Target, ribosome-binding factor A from the Patescibacteria group (possibly a single domain of it): MSKRDQRLTEIIRELSAIFFSRQSNRQSLITVTAVESRERGGKAIILITVLPEDQEESALAFARRRLTDLRQYILENSRLGRVPFLKVMIDSGEKNRQKIDEIERKL

Starting binder, a nanobody: QVQLVESGGGLVQPGGRLRLSCAASGFDISIFRMQWYRQSPGTERELVAAIIVIGGDTDYGDSVKGRFTISRDNAKTTVYLEMNSLKPEDTATYYCSARIFGTDYWGRGTQVTVSS

Backbone model:
């Protein structure tokens, strides 16, 4: 991943984390865990986890509805000249790690 | 409802100092770009200083660089403009500004007059 791509994803991660922490509904907590660049910086995938887990589908739908506002927020609050196409997905890797830790703690 | 209220303007001699305050309400100043603009009669409004979210970076207009400092106090929900080494050409109405999800908000302005 290029130096430019690393800076891009760091900015998007930080601002999306702020955005969702202040804009989340009162029934769930959305945490941004990572941002991945795609298509040579033309697309950015924002990975999230949701607590409680049974609110995942609702929170993901909410987050997806807010992507236009998030894109505008990133433009206004960074030095980026362009913001890539944004997509939000559940971080399946983080969920698996949390489950493994839970199992180990019980043993 | 978003409100921005500037204060601290006044009449000051060349070489003097002033501190402008912008009391903000209705939104979280720590997560939006905050700015100071100024305008003299017959001129276009010009950017004086800005503070952004990422890294707390600041920008300044060329004519005020090294003399003015923008800052914010999140606990007091206030943005400041420290103005040092004031010159007659700094005479203007100073406006606090925020852009919140594509909408521009402006205060009413505070007058700064630098004259002997």
């Amino acid at each position: 991943m290029s130096k430019r791509d690393q800076r891009l994803t760091e900015i998007i991660r930080e601002l999306s984390a702020i955005f969702f922490s202040r804009q989340s509904n009162r029934q769930s907590l959305i945490t941004v865990t990572a941002v991945e660049s795609r298509e040579r910086g033309g697309k950015a995938i924002i990975l999230i986890t949701v607590l409680p887990e049974d609110q995942e589908e609702s929170a993901l739908a909410f987050a997806r509805r807010r992507l236009t506002d998030l894109r505008q927020y990133i433009l206004e609050n960074s030095r980026l000249g362009r913001v890539p196409f944004l997509k939000v997905m559940i971080d399946s890797g983080e969920k698996n790690r949390q489950k493994i830790d839970e199992i180990e703690r019980k043993l | 409802q978003v409100q921005l209220v500037e204060s601290g303007g006044g009449l000051v001699q060349p070489g003097g100092r002033l501190r402008l305050s912008c009391a903000a309400s209705g939104f979280d100043i720590s997560i939006f770009r905050m700015q100071w603009y100024r305008q003299s009669p017959g001129t276009e409004r010009e950017l004086v200083a800005a503070i952004i979210v990422i890294g707390g970076d600041t920008d300044y207009g060329d004519s005020v660089k090294g003399r003015f400092t923008i800052s914010r106090d999140n606990a007091k929900t206030t943005v400041y403009l420290e103005m040092n080494s004031l010159k007659p050409e700094d005479t203007a109405t100073y406006y606090c500004s925020a852009r919140i999800f594509g909408t521009d908000y402006w205060g009413r302005g505070t007058q700064v007059t630098v004259s002997s």

The site on the target was mostly helical. It combined the hydrophobic I11, L15, I18, F19 and Y73 with charged and polar residues, including E14, R22, D69, E76 and N77, and ran into a loop at S78 and R79. Residues were numbered sequentially along each chain, without an antibody numbering scheme. Binding was never measured, and every structure and outcome here came from a predictive model. Each candidate was made by swapping residues in the best design so far, initially the starting nanobody, and was compared with it.

The first candidate swapped I to A at position 31, in CDR1, and appeared neutral for predicted binding. The isoleucine had rested against the target's I18 and R22. Alanine gave up both contacts but kept the backbone hydrogen bond to the target's Y73, suggesting that the side chain had contributed little. The swap was not kept.

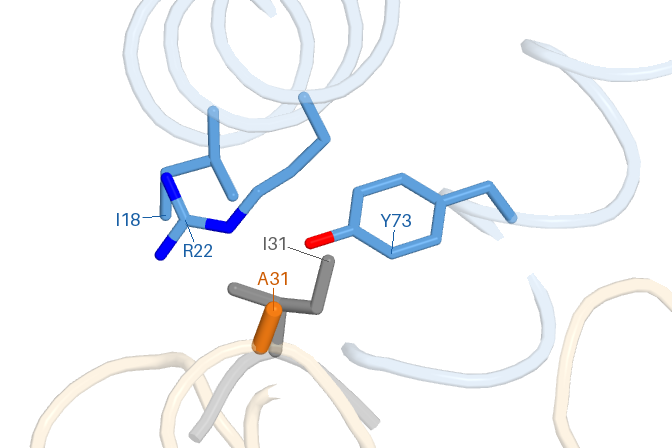
The I to A swap at binder position 31 is shown near I18, R22 and Y73, with the old side chain gray, the new one orange and target residues blue. Here and below, any dashes link polar atoms that lie close in one sampled model; only those that persist from model to model count as bonds in the text.

The next candidate combined S to L at position 30, V to T at position 53 and F to H at position 101, one in each CDR. In simulations it was predicted to bind far less favorably than the starting design. The binder's S30 had made no lasting contact, but its V53 had lain against the target's L15 and N77, and its F101 against F19, Q23 and Y73. The model could not place the variant reliably. Making two hydrophobic contact residues more polar may have been costly, though no single swap could be blamed. All three were dropped.

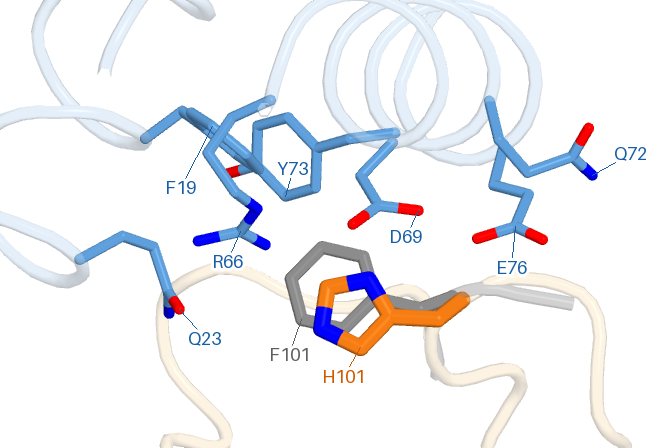
F to H at position 101 is overlaid on the earlier pose, near the target's F19, Q23, D69 and Y73.

Applied together in CDR1, D to N at position 28, S to N at position 30 and I to F at position 31 were predicted to be about neutral. Removing the charge at 28 ended a salt bridge with the target's R22, and position 30 still had no regular partner. Phenylalanine reproduced the isoleucine's contacts with the target's I18, R22 and Y73. This stretch seemed tolerant, and the starting design stayed in place.

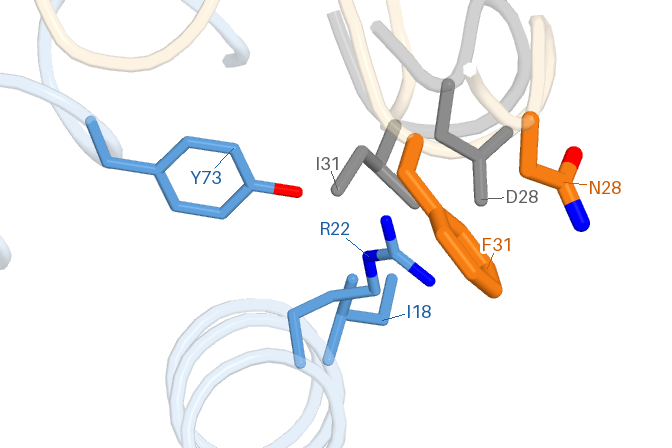
I to F at position 31 and D to N at position 28 are shown with the target's I18, R22 and Y73.

For I to L at position 54 in CDR2, paired with F to L at position 101 in CDR3, the prediction was that binding went up. The binder's L54 kept the isoleucine's contacts with the target's I11, E14 and L15 but lost S78. Its L101 left F19 and Q23, stayed on Y73, reached D69 and gained a backbone hydrogen bond to E76. The smaller residue may have let CDR3 settle closer to that helix, although the two swaps were not separated. This became the best design so far.

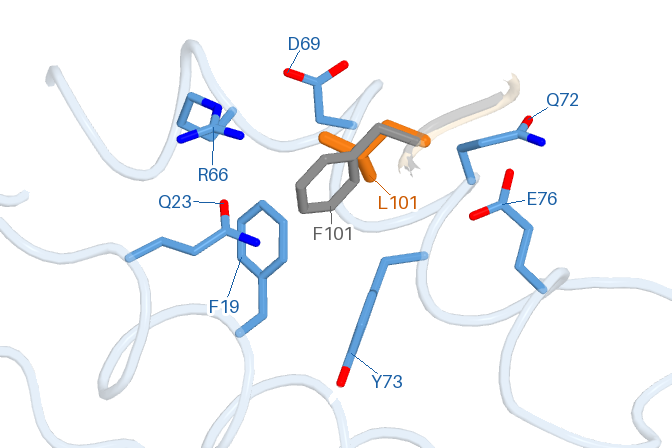
F to L at position 101 is shown among the target's F19, Q23, D69, Y73 and E76.

Swapping R to S at position 99 and L to A at position 101 appeared to compromise predicted binding severely. The binder's R99 had lain along the target's E76, while its L101 had covered D69 and Y73. With both shortened, no dependable binding arrangement emerged, probably because CDR3 had lost much of its contact surface. Neither swap was kept.

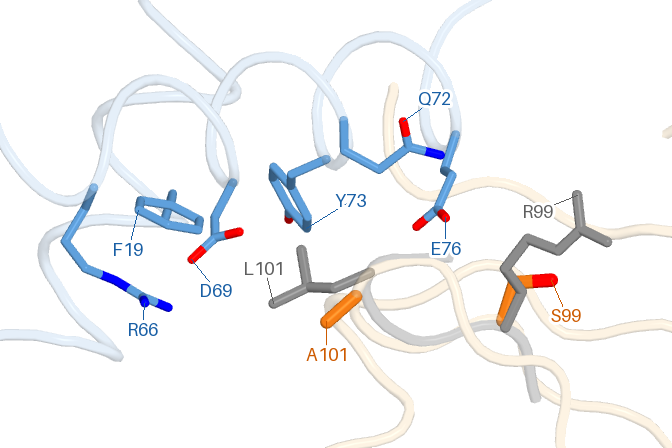
L to A at position 101 and R to S at position 99 are shown near the target's D69, Y73 and E76.

Another candidate carried I to V at position 29, V to A at position 53 and G to R at position 55. Its modelled binding was far more favorable than that of the best design so far. Position 29 had no lasting target contact in either form. Alanine at 53 gave up the target's L15 but stayed against N77 and gained a backbone hydrogen bond to it. Arginine at 55 formed a salt bridge with the target's E14, where glycine had offered nothing. The binder's I52 also reached N77 and its L54 reached S78, while its D59 lost a salt bridge to R79. The pattern suggested a more closely seated CDR2 with a new charge anchor. All three swaps were carried forward.

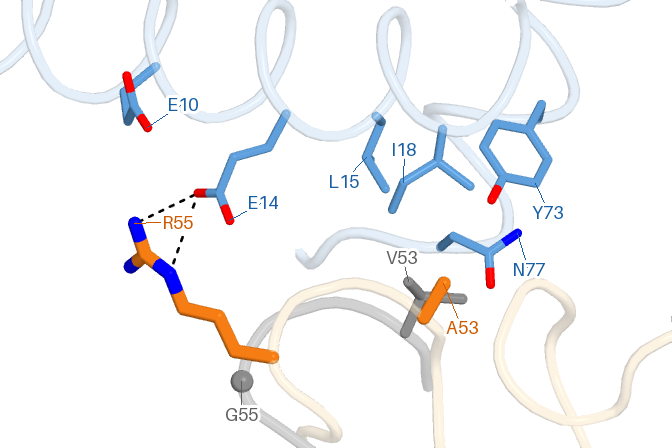
V to A at position 53 and G to R at position 55 are shown with the target's E14, L15, Y73 and N77.

Applied to this design, L to N at position 54 strongly disfavored binding in the model. Leucine had sat among the target's I11, E14, L15 and S78. Asparagine made none of those contacts, instead hydrogen bonding to the target's Y73 and, through a backbone bond, to N77. A small polar amide was probably poor cover for the patch around I11 and L15. Leucine stayed.

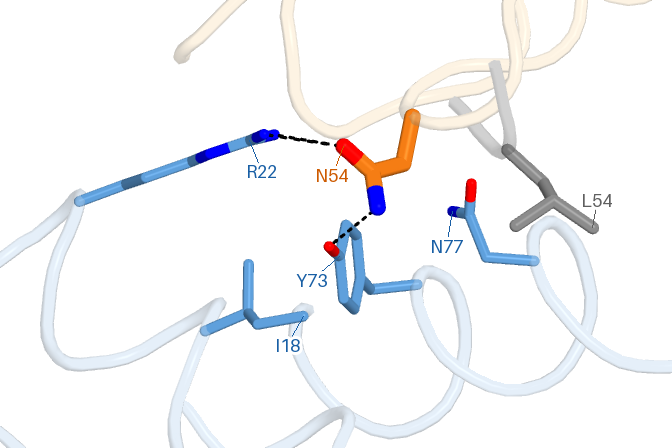
L to N at position 54 is shown with the old binder overlaid on the new pose, near the target's I18, R22, Y73 and N77.

With I to L at position 31 and I to T at position 52, the computed call was that binding fell sharply. The binder's I31 had touched the target's I18, R22 and Y73, and its I52 had pressed against N77 and S78. The variant's placement was too uncertain to read new contacts. The earlier tolerance at 31 cast suspicion on the smaller, more polar threonine at 52, but that swap was never tried alone. Both were discarded.

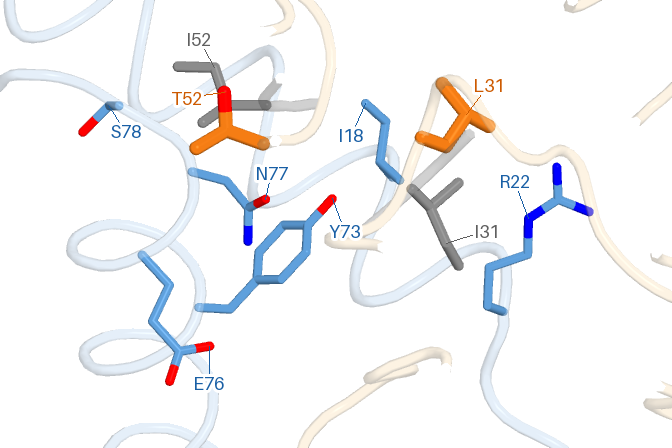
I to L at position 31 and I to T at position 52 are shown with the target's I18, R22, Y73, N77 and S78.

Changing S to T at position 30 appeared to leave predicted binding about the same. Serine had only grazed the target's R22, and threonine had no consistent partner, as suited a position on the fringe of the interface. Serine was retained.

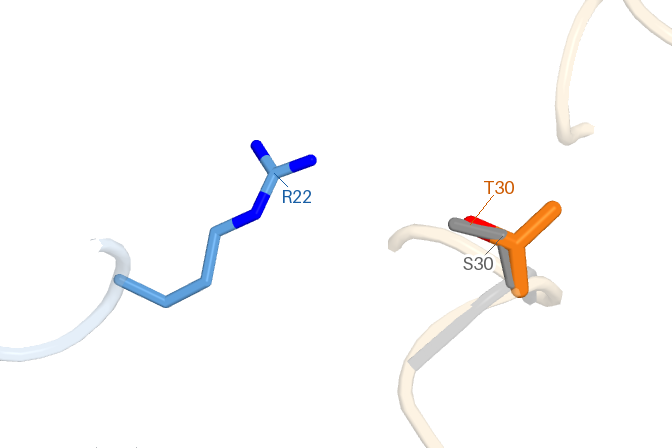
S to T at position 30 is shown beside the target's R22.

In simulations, the candidate with R to I at position 55 was predicted to bind far less favorably than the best design so far. The salt bridge to the target's E14 disappeared, and isoleucine found nothing in its place. The binder's neighboring L54 also came away from the target's I11 and S78, so the damage seemed to spread along the loop. The swap was rejected.

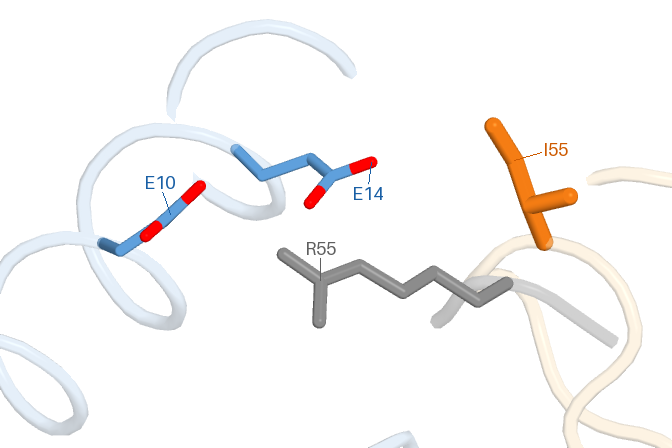
R to I at position 55 is shown with the target's E10 and E14.

Introducing A to L at position 53 was predicted to disfavor binding heavily. Alanine had fitted against the target's N77, with a backbone hydrogen bond to it. With leucine, the model found no trustworthy arrangement of the complex. There was probably too little room for so large a side chain, and alanine stayed.

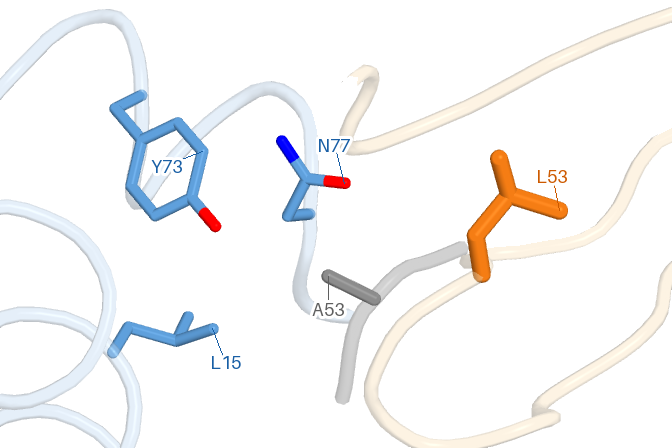
A to L at position 53 is overlaid on the earlier pose, near the target's L15, Y73 and N77.

For R to G at position 55, a return to the starting residue, predicted binding was down. Glycine lost the salt bridge to the target's E14 and made no other lasting contact. This isolated a contribution from the arginine, which was retained. The drop was milder than with isoleucine, perhaps because glycine let the loop keep its shape.

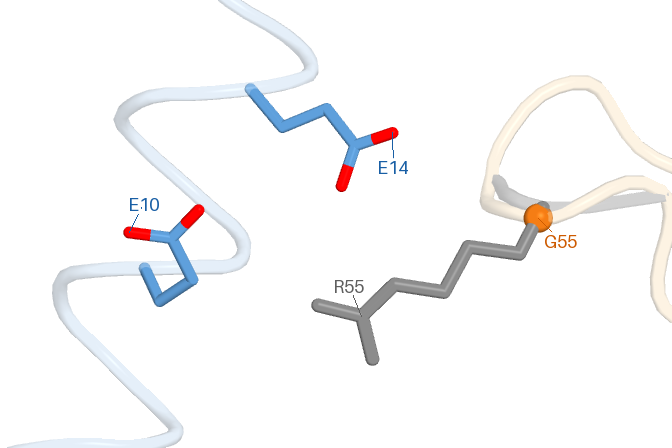
R to G at position 55 is shown with the target's E10 and E14.

A candidate with R to S at position 33, D to Q at position 57 and I to S at position 100 appeared to compromise modelled binding badly. The binder's R33 had made a backbone hydrogen bond to the target's N77, while its D57 and I100 had only brushed R79 and E76, respectively. The variant could not be positioned with confidence, and the old contacts did not explain so large a loss. None of the swaps was kept.

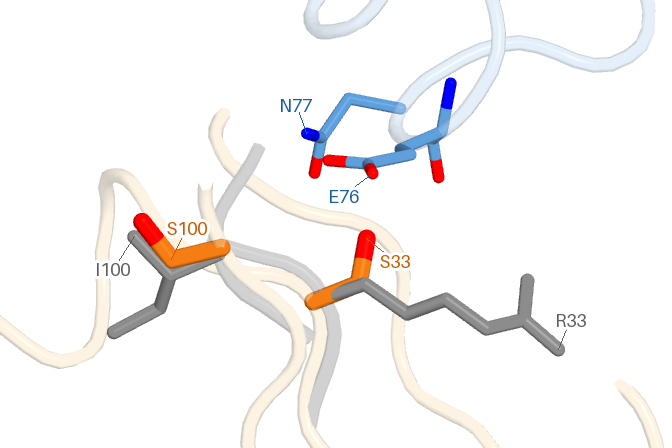
R to S at position 33 and I to S at position 100 are overlaid on the earlier pose, beside the target's E76 and N77.

The candidate with D to M at position 57 was predicted to bind more favorably than the best design so far. Aspartate had formed a salt bridge with the target's R79 in the starting design, but by this stage it hardly reached that residue. Methionine lay against R79. Arginine has a long nonpolar stem, and covering it may have been worth more than a poorly placed opposite charge. The swap was carried forward.

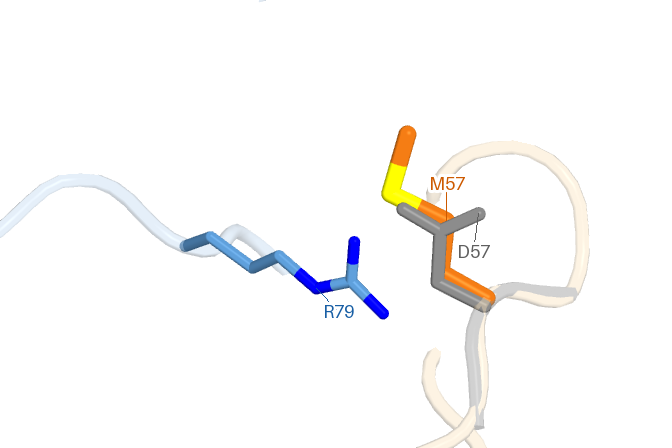
D to M at position 57 is shown beside the target's R79.

Applied to the updated design, D to E at position 28, I to S at position 31 and A to V at position 53 strongly disfavored predicted binding. The original residues had supplied a salt bridge to the target's R22, contacts with I18 and Y73, and the close fit against N77. No reliable model of the complex resulted. Crowding at 53 was plausible given the leucine result, but valine had been accommodated in the starting loop and the other swaps could have contributed. All were dropped.

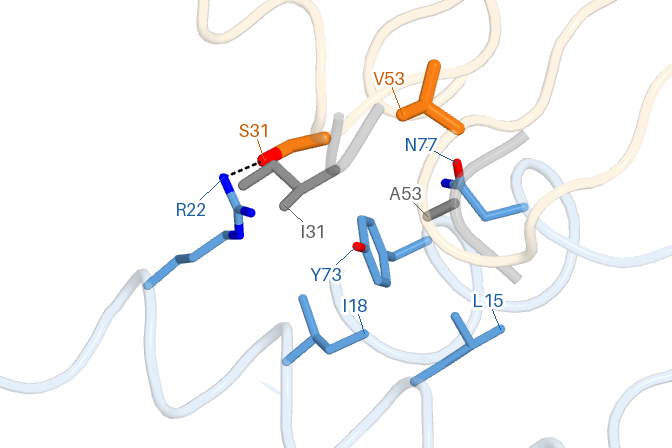
I to S at position 31 and A to V at position 53 are shown with the target's L15, I18, R22, Y73 and N77.

When R to I at position 55 was paired with L to R at position 101, computed binding went steeply down. The swaps removed the bridge to the target's E14 and the leucine on D69 and Y73, and the binder's placement became uncertain. Isoleucine at 55 had already been very costly alone, so little could be learned about arginine at 101. Neither was adopted.

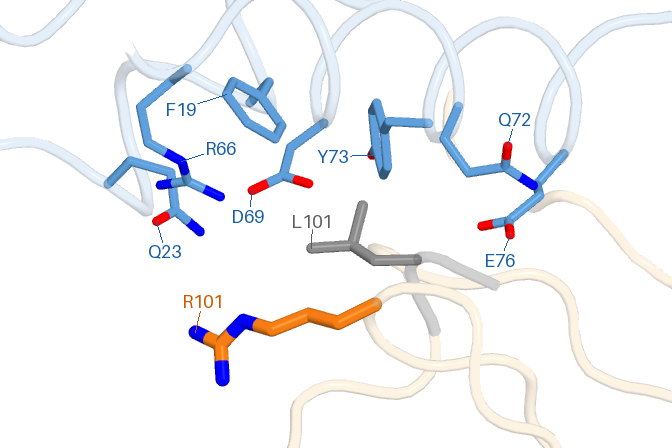
L to R at position 101 is overlaid on the earlier pose, near the target's F19, D69, Y73 and E76.

Swapping R to T at position 55 appeared to weaken predicted binding greatly. Threonine had no lasting contact to replace the bridge to the target's E14. The binder's I52 lost the target's S78, its A53 lost the backbone hydrogen bond to N77, and its L54 shifted from I11 toward I18. Threonine and isoleucine both branch at the beta carbon, which may have strained the loop in a way glycine did not. Arginine stayed.

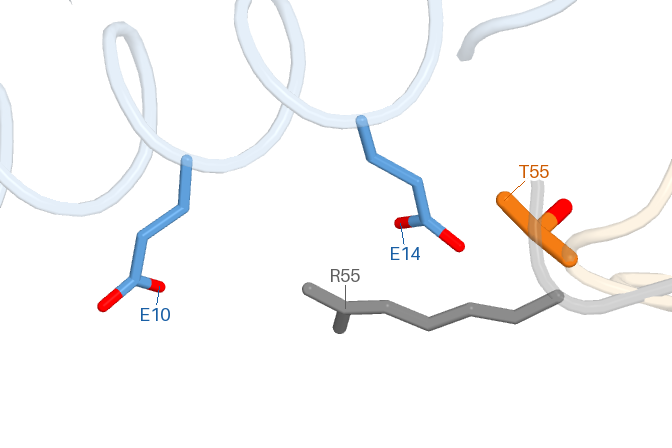
R to T at position 55 is shown with the target's E10 and E14.

Another candidate restored three starting residues, with V to I at position 29, L to I at position 54 and L to F at position 101. Its modelled binding was far less favorable than that of the best design so far. Position 29 still had no steady partner. Isoleucine at 54 lost the target's I11 and leaned onto N77, keeping a backbone-to-backbone hydrogen bond that leucine also made there. Phenylalanine at 101 regained the target's F19 and Q23 but lost the backbone hydrogen bond to E76. This agreed with the earlier preference for the two leucines, without separating them, and the reversions were discarded.

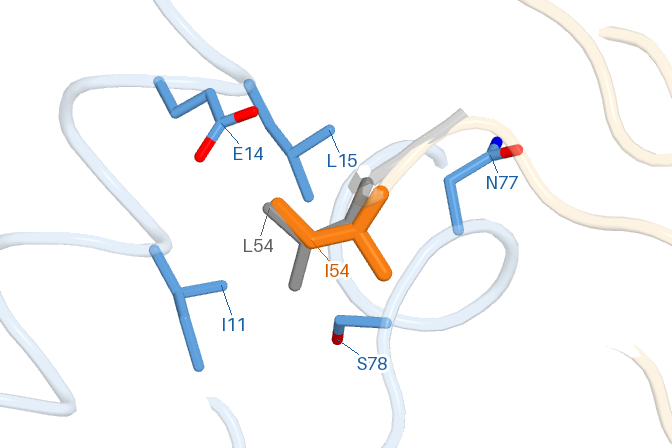
L to I at position 54 is shown with the target's I11, E14, L15, N77 and S78.

Applied alone, L to H at position 54 was roughly neutral for predicted binding. Histidine kept the contacts with the target's I11, E14 and L15 and the backbone pairing with N77. It added a hydrogen bond to E14 but lost S78, and the binder's R99 lost its salt bridge to E76. Unlike asparagine, the ring seemed large enough to cover the patch despite its polarity. Leucine was retained.

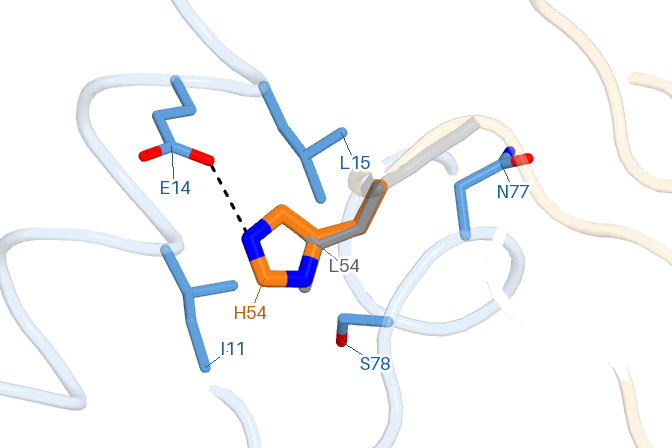
L to H at position 54 is shown with the target's I11, E14, L15, N77 and S78.

The best design overall was the one that gained methionine at position 57. It differed from the start at V29, A53, L54, R55, M57 and L101, and was predicted to bind far better, with a confidently modelled interface.

Final sequence: QVQLVESGGGLVQPGGRLRLSCAASGFDVSIFRMQWYRQSPGTERELVAAIIALRGMTDYGDSVKGRFTISRDNAKTTVYLEMNSLKPEDTATYYCSARILGTDYWGRGTQVTVSS

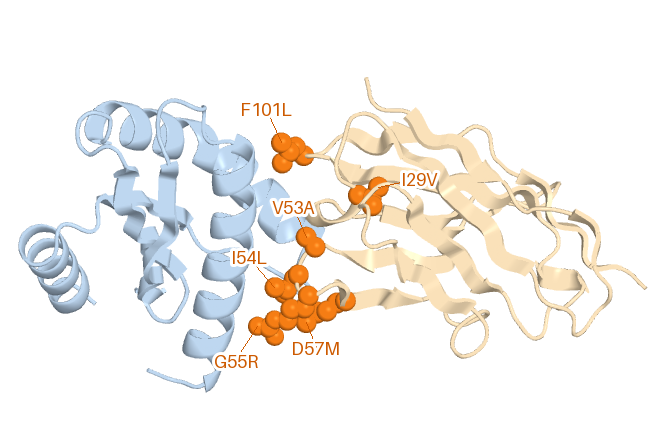
The final complex is shown with the target pale blue, the binder pale orange and the side chains that differ from the start as orange spheres.

The predictions favored a binder that held this target mainly through CDR2. They called for a small residue at 53 against the target's N77, and a side chain at 54 able to cover I11 and L15, with leucine and histidine about equal. Arginine at 55 supplied the bridge to the target's E14, and methionine at 57 did better than aspartate against R79. In CDR3, the favored design had R99 on the target's E76 and L101 on D69 and Y73, though that evidence came from combined swaps, as did the case for keeping the binder's R33 and I52. Positions 28, 30 and 31 tolerated several changes without gaining from them.

The swaps to avoid, according to the model, were leucine at 53, asparagine at 54 and any tested replacement of arginine at 55, especially the beta-branched isoleucine and threonine. Shortening the side chains at 99 and 101 together was also strongly disfavored.